A phenylalanine on a strand of the target made a greasy landmark in an otherwise largely polar patch, near a helix bearing a tyrosine and an arginine. The target was a Uma2 family endonuclease from a Saprospiraceae bacterium, possibly just one domain of it, and the binder was an 89-residue miniprotein. Every structure and every verdict on binding here came from computation, not experiment.

Target sequence: MLIAEKKITVEEFRQMEFEGEDAYHELINGEIVKESGPTPLHQKVSFLLSLSMGNFIVEKNLGNLFTAPVDVFLHENIHVLPDLVFVSNANKGIIDYKEGIMGVPELVVEIISPSSIYKDRVLKNNDYEAAGVHEYWLVDPKNQSVEVYENVDKAFQLLAFSAEAGKVHSKVLEGFELDITTIFQPA

Starting binder: MEFLVEFKALGGFIVEFYKIGDHIRVDFVNHDPDNPYMNTYHVSKNSKEKIEKMLKVARILGLEAEINPDDPSEIIVEYEGDEYIIKLP

The predicted pose of the binder on its target:
């Protein structure tokens, strides 16, 4: 079969399954192109953010921070794998160290990749909002931006934003402030 | 975050403009449940290269958008016979 006869739409590409592969696939000229897994950029941003948040959380004894992969069951029918999850000391009862986080954490971070933008900005945003997650951090390496949303009566509202340079802050991690260049442009 | 304007583009795409902090957020989105898509740009007047990349995507989707040649802090969108001006912070 000629490659042009296997040309597919974006719709068809996203519905395809590739047995035994963890890599992402792209559609280029109607042809399937295998993508690599998470980029070093994504992983570096994740590590630097977790280091900054983790140091603050431990220093102030605020609770527990978990890095991906970690299973979070917001509801019996909602299972997500956030990049970072914070559970306060007061809420530690939702932590099942054998099975996952069984309930609603106070703070969730998603670090956006090209393949996850719709999921993080739309699908997960709606699930976290409805579940009552207190604070949702959207970290976007492409834009070098951080959006921090706080949940006010089951509606996320922008709490803080910076792009390229500047600082953001957290209410959940009271007193925590992040200079976004430290996670996007480290020395 | 403040919604500014949206435009219907080719293929069921929507191009949405928001003011967010000291930036403009531009979303290229398709809510087709069989083929959801999103791409986001955060731009300011200091984001010339990013703005040009974003405008290329808009052009592919059939949206006439350009930097105002008389004022580089503005994006002009021509849509259905009307002109829309988006100020870049």
């Amino acid at each position: 079969m000629l490659i042009a006869e296997k040309k597919i739409t974006v719709e068809e590409f996203r519905q395809m399954e590739f047995e035994g592969e963890d890599a992402y696939h792209e559609l280029i000229n109607g042809e399937i192109v295998k993508e690599s897994g998470p980029t070093p950029l994504h992983q570096k941003v994740s590590f630097l953010l977790s280091l900054s948040m983790g140091n603050f959380i431990v220093e102030k004894n605020l609770g527990n921070l978990f890095t991906a992969p970690v299973d979070v069951f917001l509801h019996e029918n909602i299972h997500v794998l956030p990049d970072l999850v914070f559970v306060s000391n007061a809420n530690k009862g939702i932590i099942d160290y054998k099975e996952g986080i069984m309930g609603v954490p106070e703070l969730v971070v998603e670090i956006i990749s090209p393949s996850s933008i719709y999921k993080d900005r739309v699908l997960k945003n709606n699930d976290y909002e409805a579940a009552g997650v207190h604070e949702y951090w959207l970290v976007d390496p492409k834009n070098q931006s951080v959006e921090v949303y706080e949940n006010v009566d089951k509606a996320f509202q922008l709490l803080a934003f910076s792009a390229e340079a500047g600082k953001v802050h957290s209410k959940v991690l009271e007193g925590f402030e992040l200079d976004i260049t430290t996670i996007f442009q480290p020395a | 975050m403040e919604f500014l304007v949206e435009f219907k583009a080719l293929g069921g795409f929507i191009v949405e403009f928001y003011k967010i902090g000291d930036h403009i957020r531009v979303d290229f989105v398709n809510h087709d449940p069989d083929n959801p898509y999103m791409n986001t740009y955060h731009v300011s007047k200091n984001s010339k290269e990013k703005i040009e990349k974003m405008l290329k995507v808009a052009r592919i989707l059939g949206l006439e958008a350009e930097i105002n040649p008389d004022d580089p802090s503005e994006i002009i969108v021509e849509y259905e016979g009307d002109e829309y001006i988006i100020k870049l912070p």

At the start, the binder's third and fourth strands made most of the contacts, lying against the target's Tyr118, Arg121 and Phe161 and the loop holding Lys142 and Asn143. Each round edited the best binder so far, which we call the working design.

## Round 1: Position 42

Changing histidine 42 to phenylalanine was predicted to strengthen binding. On the binder's fourth strand, the histidine had rested against the target's Asn143, Ser145 and Phe161, with hydrogen bonds to Ser145, Glu147 and, through the backbone, Asn143. Phenylalanine gave up those bonds and packed against all four residues, while the binder's His23 lost its hydrogen bond to the target's Glu164. A nonpolar ring beside Phe161 was apparently worth more than the polar links. Phe42 entered the working design.

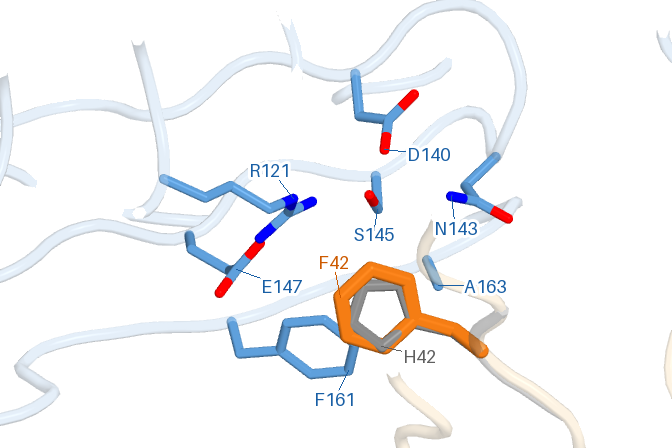
Histidine 42 to phenylalanine near the target's Asn143, Ser145, Glu147 and Phe161, with the old binder laid onto the new pose, the old side chain gray, the new one orange and target residues blue. Here and below, any dashes link polar atoms that lie close in one sampled model; only those that persist from model to model count as bonds in the text.

## Round 2: Positions 10, 13, 25 and 60

Leucine 10 to phenylalanine, phenylalanine 13 to isoleucine, arginine 25 to proline and isoleucine 60 to tyrosine together ranked far lower. The binder shifted. Phe10 and Ile13 only grazed the target, and Tyr60 met the target's Ile8 and Leu27 where isoleucine had met Phe13 and Met16. Pro25 lost the arginine's links to the target's Glu147 and Tyr149. Proline suits strands poorly, but no single edit could be blamed, and all were dropped.

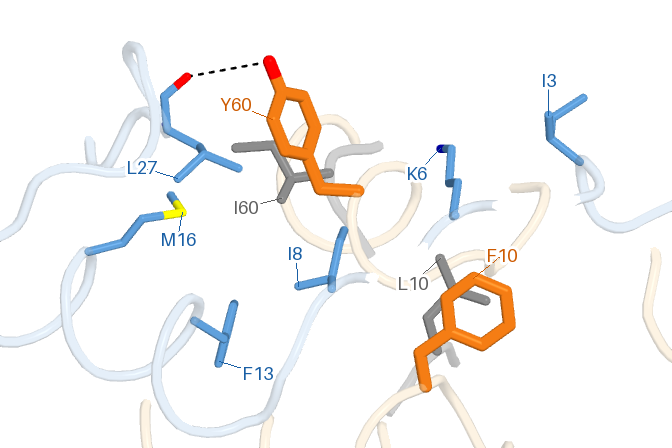
Isoleucine 60 to tyrosine and leucine 10 to phenylalanine, with the target's Ile3, Lys6, Ile8, Phe13, Met16 and Leu27.

## Round 3: Positions 23, 25, 42 and 47

With histidine 23 to phenylalanine, arginine 25 to lysine, phenylalanine 42 to tyrosine and serine 47 to proline, the binder was less likely to bind, by the model. Phe23 added the target's Glu164 to its neighbours, Lys25 lost the hydrogen bond to Tyr149, and Pro47 stayed off the interface. Tyr42 gained hydrogen bonds to the target's Arg121 and Glu147. Its hydroxyl may have been costly to bury, though the edits could not be separated. The working design stood.

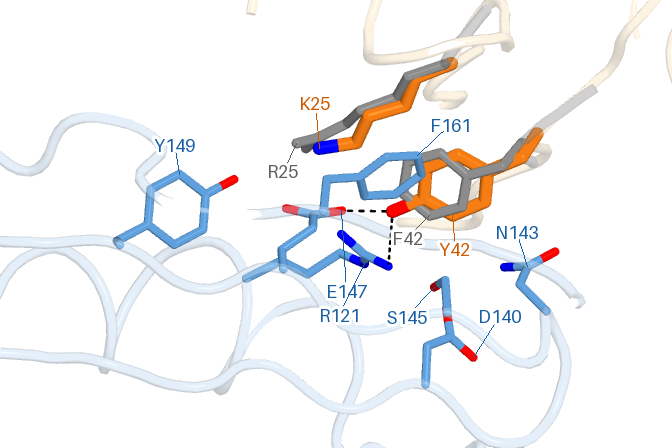
Phenylalanine 42 to tyrosine and arginine 25 to lysine, with the target's Arg121, Glu147, Tyr149 and Phe161.

## Round 4: Position 9

Alanine 9 to glycine left the ranking about the same. Neither residue, on the binder's first strand, had lasting contact with the target, and alanine stayed.

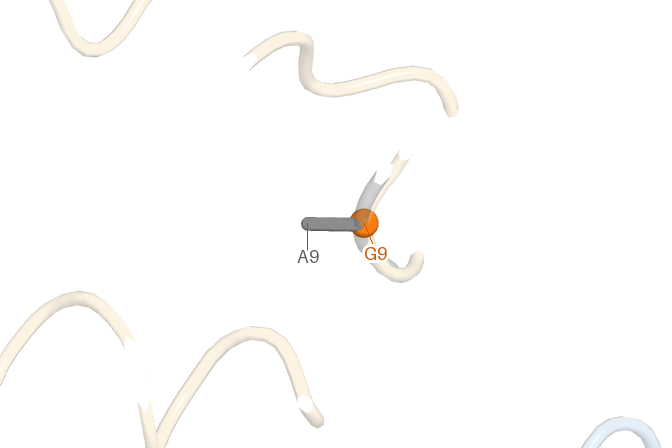
Alanine 9 to glycine, with no target residue close enough to draw.

## Round 5: Position 25

Arginine 25 to lysine, alone this time, was comparable by the score. On the binder's third strand, arginine had formed a salt bridge with the target's Glu147 and a hydrogen bond with Tyr149. Lysine lost both, yet remained near the like charge of the target's Arg121. Those bonds seemed to contribute little on balance. Arginine was retained.

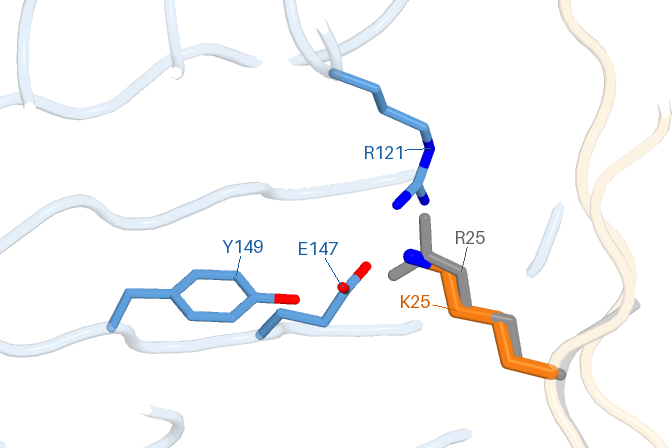
Arginine 25 to lysine, with the target's Arg121, Glu147 and Tyr149.

## Round 6: Position 39

Asparagine 39 to glutamate was superior by the score. This fourth-strand asparagine had hydrogen-bonded to the target's Glu17 and Lys142, whereas glutamate formed a salt bridge with Lys142. The charge pairing probably explained the gain, which came even as the binder's Phe13 and Asn30 lost contacts near the target's N-terminus. Glu39 was carried forward.

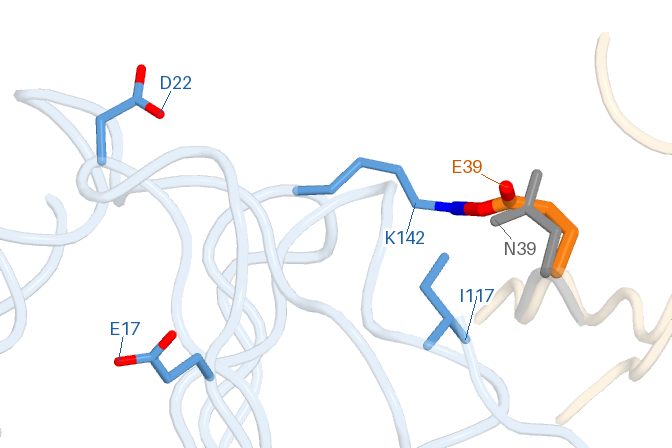
Asparagine 39 to glutamate, with the target's Glu17 and Lys142.

## Round 7: Positions 37, 39, 42 and 43

Tyrosine 37 to phenylalanine, glutamate 39 to leucine, phenylalanine 42 to histidine and valine 43 to isoleucine were predicted to weaken binding greatly. In a shifted pose, Phe37 lay against the target's Val10, Phe13 and Arg14, and Ile43 remained out of contact. Leu39 could not form the salt bridge to Lys142, and His42 recovered its old hydrogen bonds. Undoing both earlier gains plausibly accounted for much of the fall. None was kept.

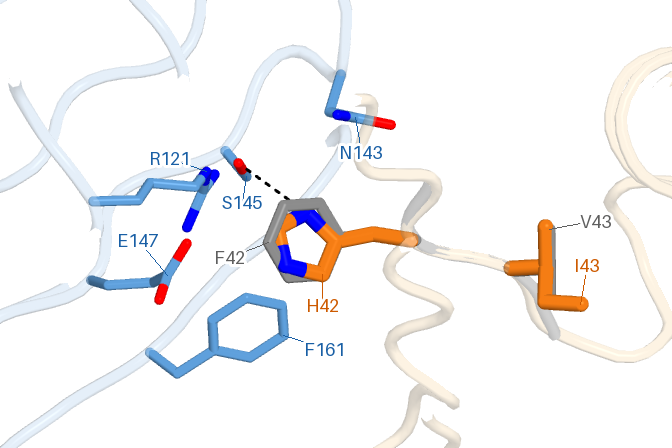
Phenylalanine 42 to histidine and valine 43 to isoleucine near the target's Asn143, Ser145, Glu147 and Phe161, with the old binder laid onto the new pose.

## Round 8: Position 42

Phenylalanine 42 to tryptophan proved far inferior by the score. Tryptophan still touched the target's Asn143, Glu147 and Phe161 and made a hydrogen bond to Ser145, while the binder's Arg25 lost its bond to Tyr149. Such modest changes hardly explained so large a drop, though the double ring may have been too bulky. Phenylalanine stayed.

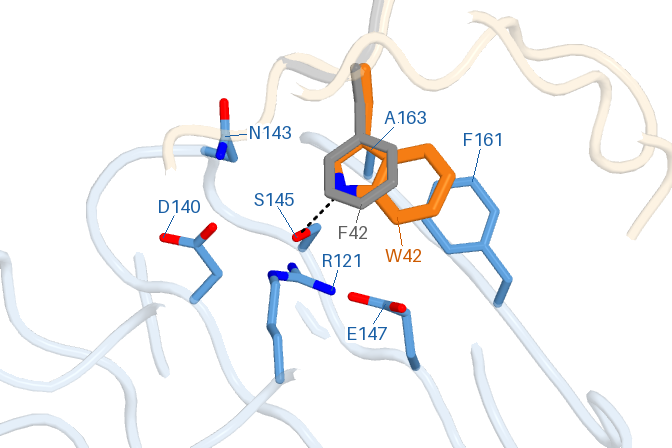
Phenylalanine 42 to tryptophan, with the target's Asn143, Ser145, Glu147 and Phe161.

## Round 9: Position 25

Arginine 25 to lysine, now alongside Glu39, ranked roughly level with the working design. Again the links to the target's Glu147 and Tyr149 vanished at no clear cost, and again arginine was retained.

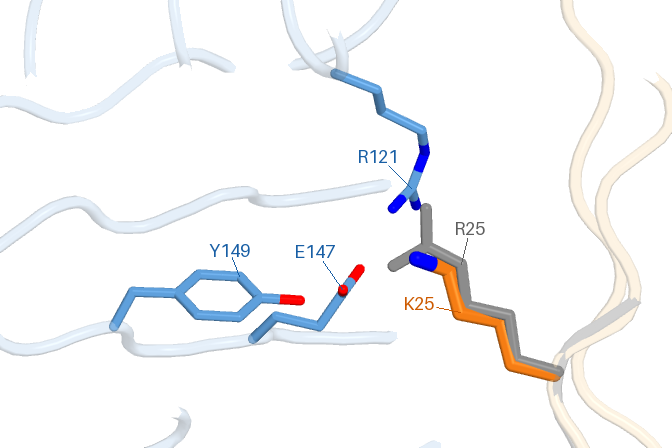
Arginine 25 to lysine beside the target's Arg121, Glu147 and Tyr149.

## Round 10: Position 49

Glutamate 49 to lysine left predicted binding essentially unchanged. The edit reversed a charge on the binder's helix, but neither side chain engaged the target. It was not adopted.

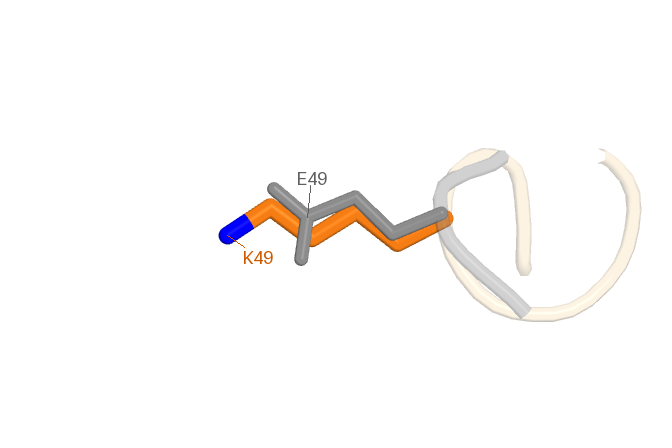
Glutamate 49 to lysine, with no target residue near enough to show.

## Round 11: Position 11

After glycine 11 to asparagine, the binder was about as likely to bind, by the model. This loop position stayed clear of the target, although the binder's Thr40 lost its hydrogen bond to the target's Arg121. Glycine remained.

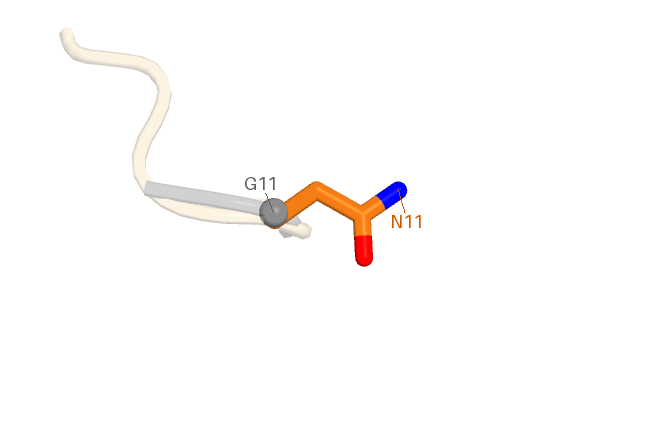
Glycine 11 to asparagine, with no target residue within drawing range.

## Round 12: Positions 21, 25, 50 and 54

Glycine 21 to valine, arginine 25 to lysine, lysine 50 to arginine and methionine 54 to alanine together ranked higher. Val21, in a binder loop, reached the target's Phe161, which glycine had not. On the helix, Arg50 kept lysine's salt bridge to the target's Glu164, packed against it and Asn143, and hydrogen-bonded to Asn143, as suits arginine's broad, donor-rich tip. Lys25 behaved as in its solo rounds, and position 54 made no contact either way. Val21 and Arg50 were the likeliest contributors, but neither was tested alone. All four joined the working design.

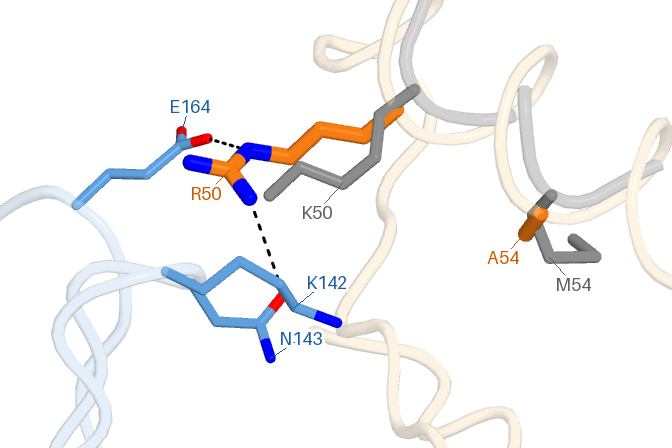
Lysine 50 to arginine and methionine 54 to alanine, with the target's Lys142, Asn143 and Glu164.

## Round 13: Positions 29, 39, 42 and 50

Valine 29 to isoleucine, glutamate 39 to glutamine, phenylalanine 42 to isoleucine and arginine 50 to glutamate made the binder much less likely to bind, by the model. The pose moved, though Ile29 still lay on the target's Tyr118. Gln39 traded the Lys142 salt bridge for a hydrogen bond to the target's Glu21, and Ile42 no longer reached Ser145 or Glu147. Glu50 lost all steady contact, perhaps repelled by Glu164. The damage could not be apportioned, and the set was discarded.

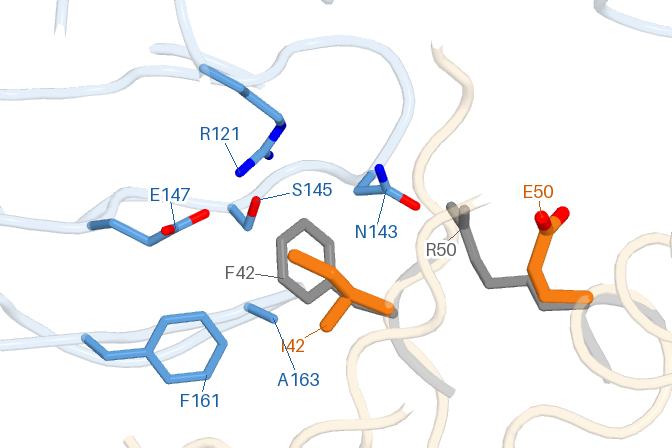
Phenylalanine 42 to isoleucine and arginine 50 to glutamate near the target's Asn143, Phe161 and Glu164, with the old binder laid onto the new pose.

## Round 14: Position 39

By itself, glutamate 39 to leucine was predicted to weaken binding. Leucine settled against the target's Phe13 and Glu17, but that packing apparently could not replace the salt bridge with Lys142. Glutamate stayed.

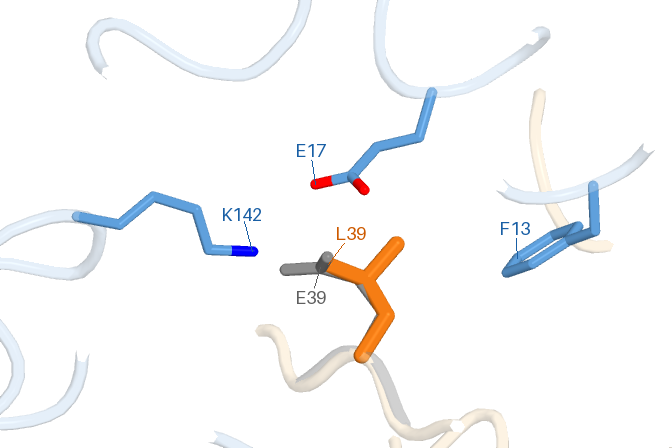
Glutamate 39 to leucine with the target's Phe13, Glu17 and Lys142, the old binder laid onto the new pose.

## Round 15: Positions 21, 42, 46 and 50

Valine 21 to glutamate, phenylalanine 42 to histidine, asparagine 46 to lysine and arginine 50 to lysine were far inferior by the score. Glu21 put a charge against the target's Phe161, His42 regained its hydrogen bonds, and Lys46 made no lasting contact. Lys50 kept the Glu164 salt bridge and bonded to the backbone of Asn143, but lost arginine's packing. More polar surroundings for Phe161 may have hurt, though the edits were not separated. None was kept.

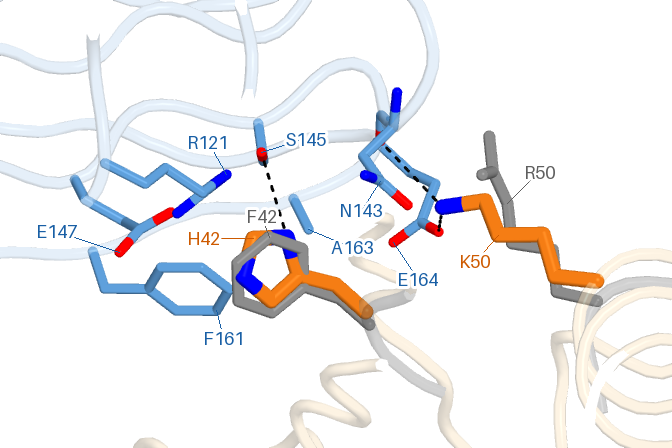
Phenylalanine 42 to histidine and arginine 50 to lysine, with the target's Asn143, Ser145, Glu147, Phe161 and Glu164.

## What the target favored

The best design came from round 12 and carried Val21, Lys25, Glu39, Phe42, Arg50 and Ala54. It ranked far higher than the start, with a confidently predicted interface.

Final binder: MEFLVEFKALGGFIVEFYKIVDHIKVDFVNHDPDNPYMETYFVSKNSKERIEKALKVARILGLEAEINPDDPSEIIVEYEGDEYIIKLP

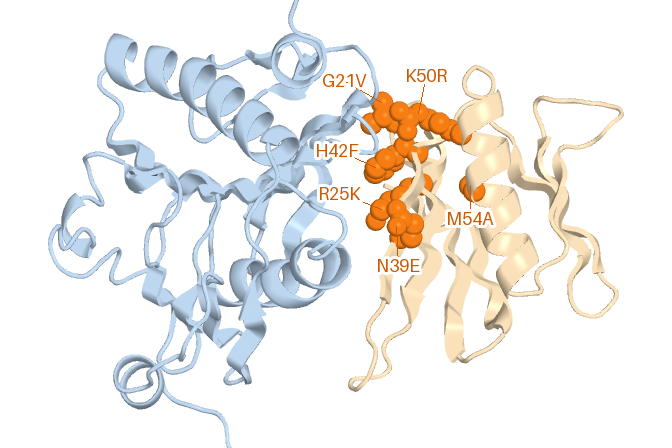
The whole final complex, with the target pale blue, the binder pale orange and side chains that differ from the start as orange spheres.

The predictions favored nonpolar cover for the target's Phe161, supplied by the binder's Phe42, Ile20 and Val21, with His23 alongside. They also favored complementary charges: glutamate at binder position 39 for Lys142 and, less certainly, arginine at 50 for Glu164 and Asn143. Position 25 accepted arginine or lysine.

The binder's Val29, His31, Pro36 and Met38 surrounded the target's Tyr118, while Thr40 bonded to Arg121 and, through the backbone, to Lys142 and Asn143. These contacts persisted in the final design, but none of those positions was edited alone.

The clearest things to avoid, by the model, were tryptophan or histidine at binder position 42 and an uncharged residue at 39. Proline at 25, tyrosine or isoleucine at 42, and glutamate at 21 or 50 appeared only in lower-ranked combinations, so they remained suspects. At position 42, the predictions preferred a well-fitting nonpolar ring to extra hydrogen bonds.